User: The target is a putative vgr-related protein from Clostridia: MNELDKIKAGRFIKNNGRVLRTINILRYKYAKLTDTQYALDDMPENEMLDSVNYLTESEYIQLRDISSKTPATLADCEVDQLEAKLTDKGIKLLSGRLKDELVDI
The starting binder is a nanobody: QWQLVESGGGLVQAGGSLRLSCTASGFIIDEFIVGWYRQTAGNEREWVAFITRRGMYAYADSVKGRFTISRDNAKNTVYLQMNSLKPEDTAVYYCAAIDIDLPELSWGQGTPVTVSS

The predicted pose of the binder on its target:
Amino acid sequence: MNELDKIKAGRFIKNNGRVLRTINILRYKYAKLTDTQYALDDMPENEMLDSVNYLTESEYIQLRDISSKTPATLADCEVDQLEAKLTDKGIKLLSGRLKDELVDI
Amino acid sequence: QWQLVESGGGLVQAGGSLRLSCTASGFIIDEFIVGWYRQTAGNEREWVAFITRRGMYAYADSVKGRFTISRDNAKNTVYLQMNSLKPEDTAVYYCAAIDIDLPELSWGQGTPVTVSS
């Protein structure tokens, strides 16, 4: 892995933790991804979405459509149509009861 | 040494207004995201609004259009102006200073708000 790839990997790990904690600040309710993006005002949108994708695939968060309240994905919906909530697994990760080396808590 | 102190709560009739204050001592409030939360007995704290370090803000849908968050850096204080109050807004209101690079929030002691019919 070259030096640039190491920097990108480290930033991804930090971003995953920051996105997870930001969704948590809305506590036990779905957080709009646009509100999460506002709170992460120094994170480019593409990096936030990479982290949202990882956290969703790893089952630390769940996504739904804001209007229909049904499960949704980034493939099917725009950022402004989506909201996220921590799963029980995500809460365990945030509290340190579960470890993921790709998430810097 | 680090303290957040909420004030401005009280009893008010429905349709009325209150202005809550969250004053920081021991740290500079504009270096953090500041959020307002509220809690009723037996329930989890509910997010109400936040203001970012750069002055962007967001609101929970239940208060949008009625509540306004603002910051006065000279007074090291964040405000929540609450208008058109409803009995459902009755809660203890807390402010929190949030650094999303850290796992913990710094909380104030809370200020009770009662909205009577």
Where do they meet, numbering each chain sequentially?

Advisor: The target's site spans helices carrying Arg18, Arg21, Thr22, Ile25, Leu26, Tyr38 and Ala39, and loops carrying Lys29, Lys32 and Asp41. The binder covers it with its three CDR loops and part of its framework. Structures and binding changes alike are computed predictions, not lab measurements. Each trial is compared with the parent sequence, the best design so far.

User: Binder Phe50, in CDR2, rests against target Tyr38 and Ala39. What happens to binding if we go with Phe50Trp?

Advisor: Predicted binding gets weaker, so Phe50 stays. The variant has no reliable pose to inspect, but the larger ring may not fit.

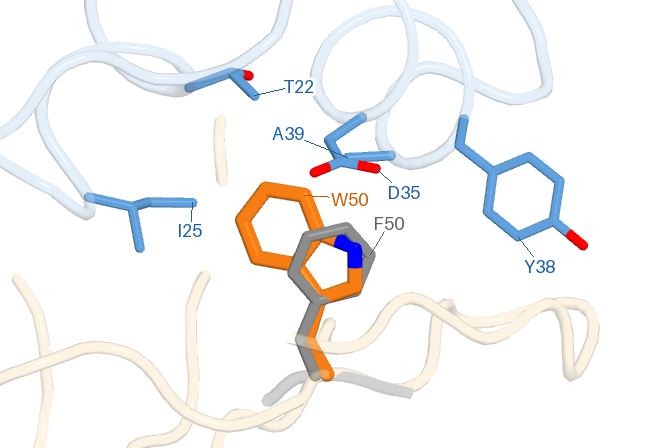
Phe50Trp, with the old side chain gray, the new one orange, and target residues including Tyr38 and Ala39 blue. In every panel, a dashed line is a polar contact in that particular model; the description keeps to bonds found in a majority of the models.

User: I'm thinking about Ile33Leu in CDR1, where the isoleucine touches target Ala39. Worth it?

Advisor: Probably, yes. A gain in binding is predicted, and Leu33 joins the parent sequence. It still touches Ala39, while binder Thr52 now meets target Asp41. Leucine's different branching may let the neighboring loop settle closer.

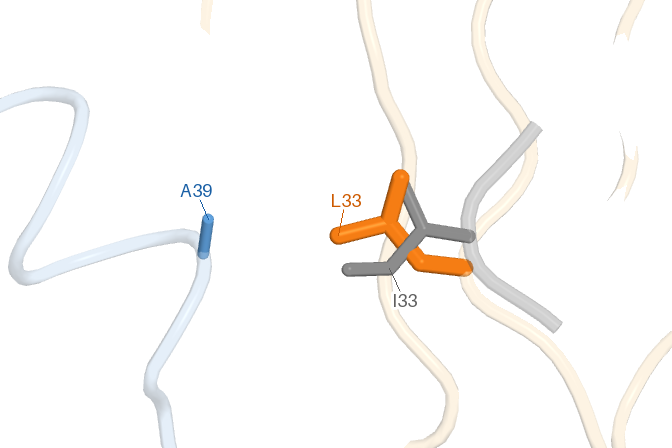
Ile33Leu beside target Ala39.

User: In CDR3, binder Ile100 contacts target Arg18, Ala39 and Leu40, and its backbone hydrogen-bonds to Arg21. If I introduce Ile100His, does binding go down?

Advisor: Yes, it is predicted to drop, so the edit is left out. Histidine keeps those contacts and adds packing and a hydrogen bond with target Thr22. The contacts don't explain the loss, though partly burying a polar ring may be costly.

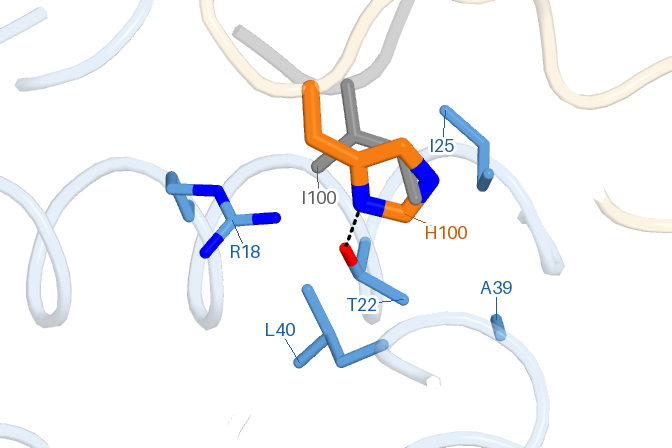
Ile100His among target Arg18, Thr22, Ala39 and Leu40.

User: In CDR2, binder Phe50 lies against target Leu26, Tyr38 and Ala39. Binder Arg54 touches target Asp41 and Asp42 and hydrogen-bonds to the Asp41 backbone. What happens with Phe50Asn and Arg54Tyr together?

Advisor: Predicted binding gets much weaker, and neither is kept. No dependable pose emerges. Losing aromatic packing or a positive charge near the aspartates could each hurt, but this trial can't separate them.

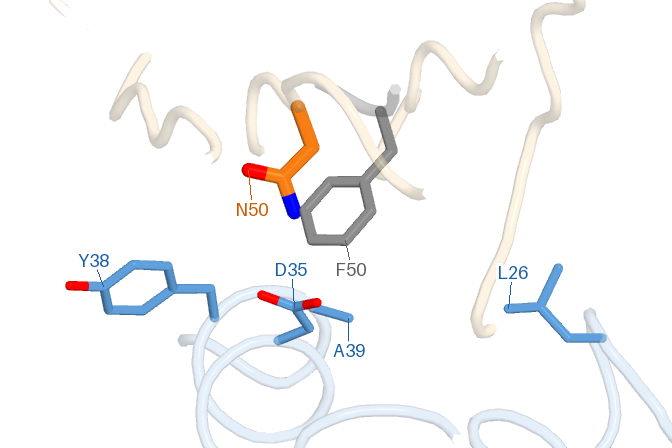
Phe50Asn with target Leu26, Asp35, Tyr38 and Ala39.

User: Binder Met56, also in CDR2, leans on target Tyr38 and Asp41. Is Met56Thr worth it?

Advisor: Probably, yes. Binding is expected to improve, so Thr56 is carried forward. It keeps both contacts and hydrogen-bonds to Asp41, while binder Ala58 now reaches Tyr38. A short side chain with a hydroxyl seems to suit this acidic edge.

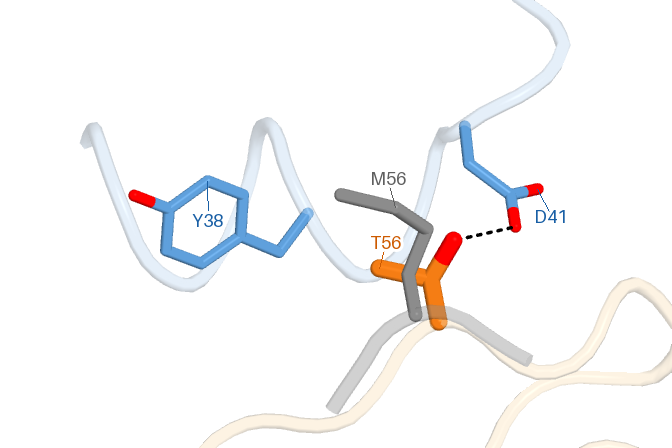
Met56Thr with target Tyr38 and Asp41.

User: Binder Leu102, in CDR3, only grazes target Arg21. If I introduce Leu102Tyr, does binding go down?

Advisor: No, it holds about steady in the prediction, and the parent sequence keeps leucine. Tyrosine also just brushes Arg21, so this position probably contributes little.

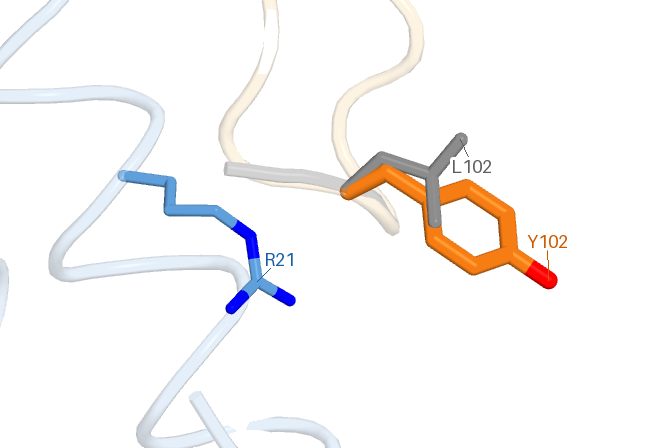
Leu102Tyr near target Arg21.

User: Its CDR3 neighbor Asp101 forms a salt bridge with target Arg18. What happens if we go with Asp101Gln?

Advisor: Modelled binding gets much weaker, so Asp101 stays. Glutamine touches Arg18, and its backbone hydrogen-bonds to target Arg21. Binder Pro103 picks up target Ile105, while binder Ile100 loses Arg18. The new contacts apparently can't replace the charge pair.

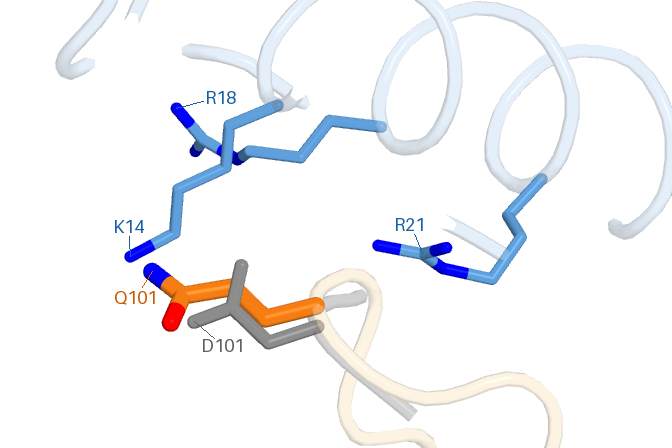
Asp101Gln with target Lys14, Arg18 and Arg21.

User: I'm thinking about Thr56Trp. The binder's threonine touches target Tyr38 and Asp41, hydrogen-bonding to the latter. Worth it?

Advisor: Probably not; binding is predicted to fall sharply, and Thr56 remains. Tryptophan touches both residues without the hydrogen bond. Binder Thr52 and Ala58 also lose target Ala39 and Tyr38, respectively, suggesting that its bulk pushes CDR2 away.

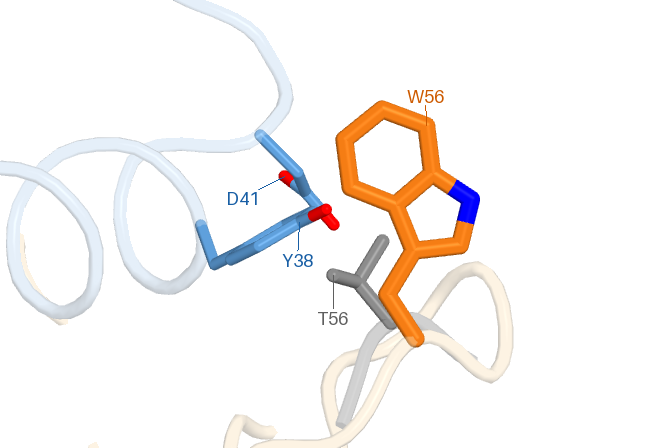
Thr56Trp with target Tyr38 and Asp41.

User: Binder Arg54 contacts target Asp41 and hydrogen-bonds to its backbone, while Ile98 in CDR3 sits on target Ile25. If I introduce Arg54Glu and Ile98Leu, does binding go down?

Advisor: Yes, a steep drop is predicted, and both are discarded. The pose is too uncertain to assign contacts. Glutamate may be repelled by target Asp41 and Asp42, but Ile98Leu could contribute too.

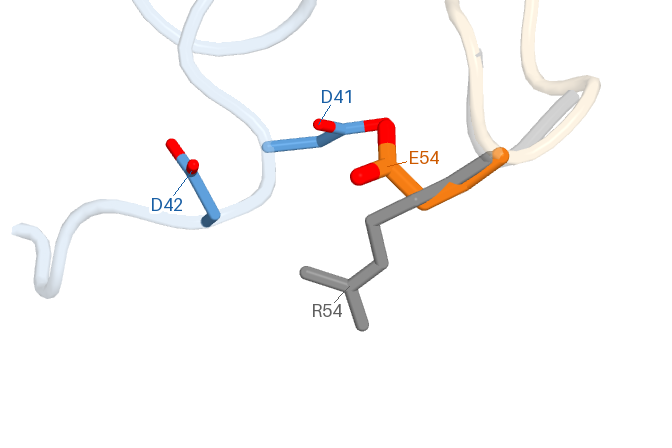
Arg54Glu, overlaid on the parent sequence's pose, with target Asp41 and Asp42.

User: Back to binder Asp101 and its salt bridge with target Arg18. What happens with Asp101Glu?

Advisor: Predicted binding gets weaker, so aspartate stays. Glutamate keeps the salt bridge and lies against Arg18. That suggests reach matters as well as charge, with the extra methylene fitting less comfortably.

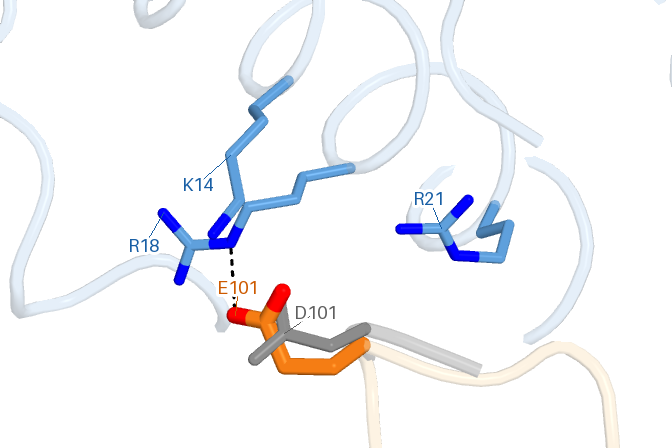
Asp101Glu with target Lys14, Arg18 and Arg21.

User: Binder Ile28, in CDR1, has no lasting target contact. Binder Ile100 touches target Arg18 and Leu40, with its backbone hydrogen-bonded to Arg21. Is Ile28Ala plus Ile100Leu worth it?

Advisor: Probably, yes. A gain is predicted, and both enter the parent sequence. Ala28 likewise makes no consistent contact, while Leu100 keeps the backbone bond and now packs against target Thr22. That repacking is a plausible cause, but neither edit is tested alone.

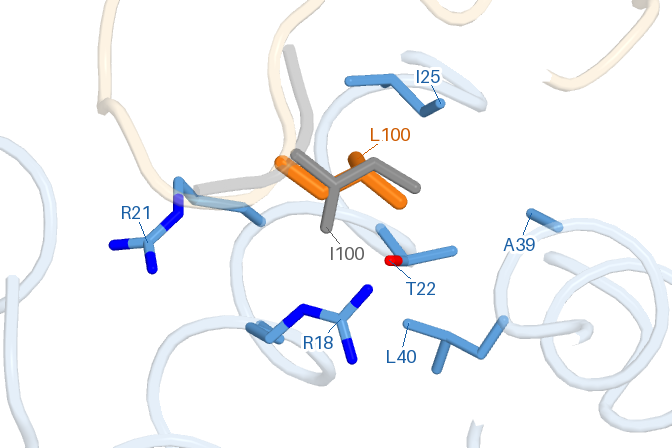
Ile100Leu among target Arg18, Arg21, Thr22 and Leu40.

User: So with binder Leu100 against target Thr22 and bonded to Arg21, does binding go down if I introduce Leu100Ala?

Advisor: Yes, computed binding drops a long way, so Leu100 stays. Alanine keeps the backbone bond but loses Thr22, and binder Leu33 loses target Ile25. A methyl group is probably too small for this space.

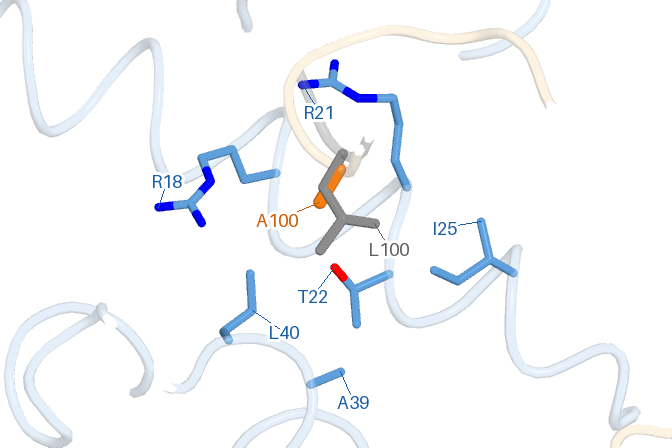
Leu100Ala among target Arg21, Thr22 and Ile25.

User: What happens with Leu100Asn, replacing that same contact with target Thr22?

Advisor: Predicted binding gets much weaker, and leucine remains. Asparagine retains only the backbone bond to target Arg21. It branches like leucine, so its polar amide is the likely problem.

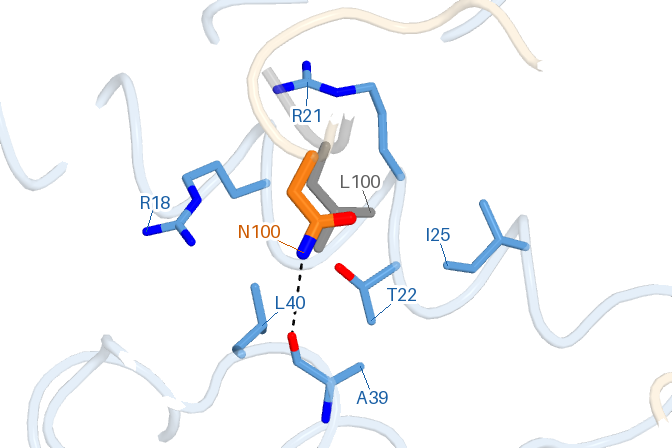
Leu100Asn among target Arg21, Thr22 and Ile25.

User: I'm thinking about Arg54Pro. In the current parent sequence, the arginine simply rests against target Asp41. Worth it?

Advisor: Probably not; binding is predicted to fall heavily, so Arg54 stays. Proline still touches Asp41, binder Arg53 gains a salt bridge to it, and binder Leu105 meets target Ile25. However, binder Leu33 loses Ile25, and binder Thr52 loses both target Ala39 and its hydrogen bond to Asp41. Proline's constrained backbone may reshape CDR2, and the missing charge may matter too.

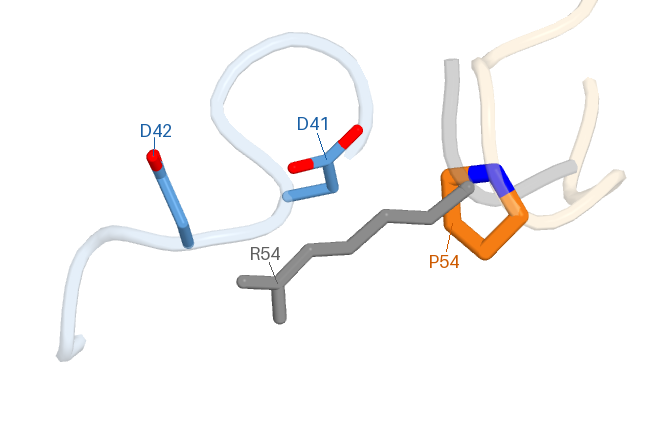
Arg54Pro with target Asp41 and Asp42.

User: With Leu100 beside it, binder Asp101 still pairs with target Arg18. If I introduce Asp101Gln here, does binding go down?

Advisor: Yes, the predicted drop is again large, and Asp101 is retained. Glutamine touches Arg18 and bonds through its backbone to target Arg21, as before. The negative charge seems important with either neighbor.

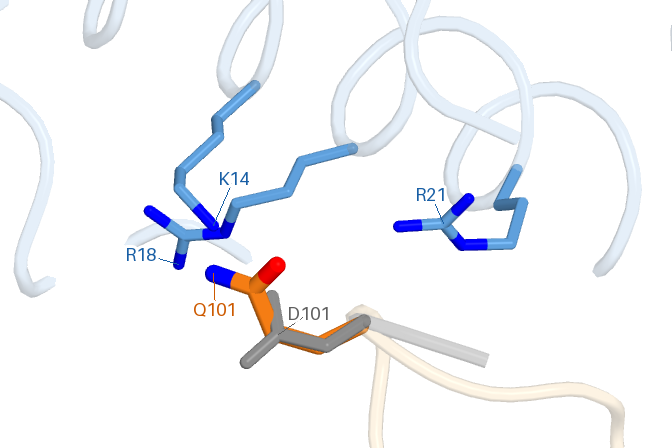
Asp101Gln with target Lys14, Arg18 and Arg21.

User: What happens with Leu100Gln, where the binder's leucine touches target Thr22 and bonds to Arg21?

Advisor: Modelled binding gets much weaker, so the parent sequence stands. Glutamine keeps the Arg21 bond and adds one to the backbone of target Ala39, but loses Thr22. An extra hydrogen bond seems a poor trade for nonpolar packing here.

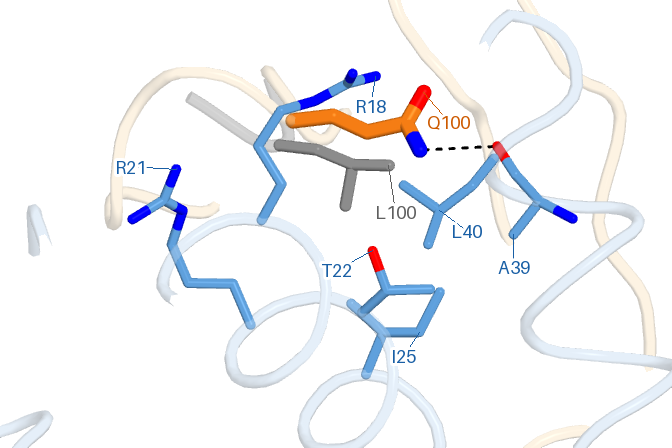
Leu100Gln among target Arg21, Thr22 and Ala39.

User: Which design ranks best overall?

Advisor: The one carrying Ile28Ala, Ile33Leu, Met56Thr and Ile100Leu. It has a confidently modelled interface and is predicted to bind far better than the start.
Its sequence is: QWQLVESGGGLVQAGGSLRLSCTASGFAIDEFLVGWYRQTAGNEREWVAFITRRGTYAYADSVKGRFTISRDNAKNTVYLQMNSLKPEDTAVYYCAAIDLDLPELSWGQGTPVTVSS

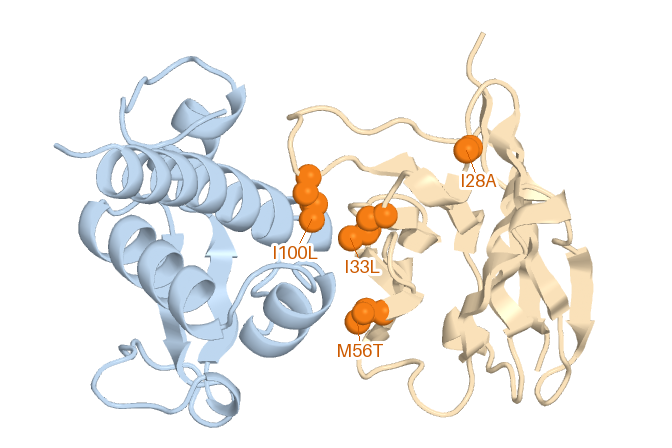
The whole final complex, with the target pale blue, the binder pale orange, and side chains that differ from the start as orange spheres.

User: So what does this target want from a binder?

Advisor: The predictions favor closely fitted nonpolar side chains over the target's helices. Binder Leu33, Phe50, Ile98 and Leu100 together cover target Thr22, Ile25, Leu26, Tyr38 and Ala39. Around that patch, they favor a short acid at binder position 101 for target Arg18, and a small hydrogen-bonding threonine at binder position 56, which joins binder Thr52 and Arg54 around target Asp41.

The binder's framework adds modelled contacts that no edit tests. Its Tyr37 and Trp47 lie on target Ile25 and Leu26, and its Glu46 and Asp61 form salt bridges with target Lys29 and Lys32.

In the binder, the predictions argue against tryptophan at 50 or 56, proline at 54, tiny or polar side chains at 100, and neutralizing or lengthening Asp101.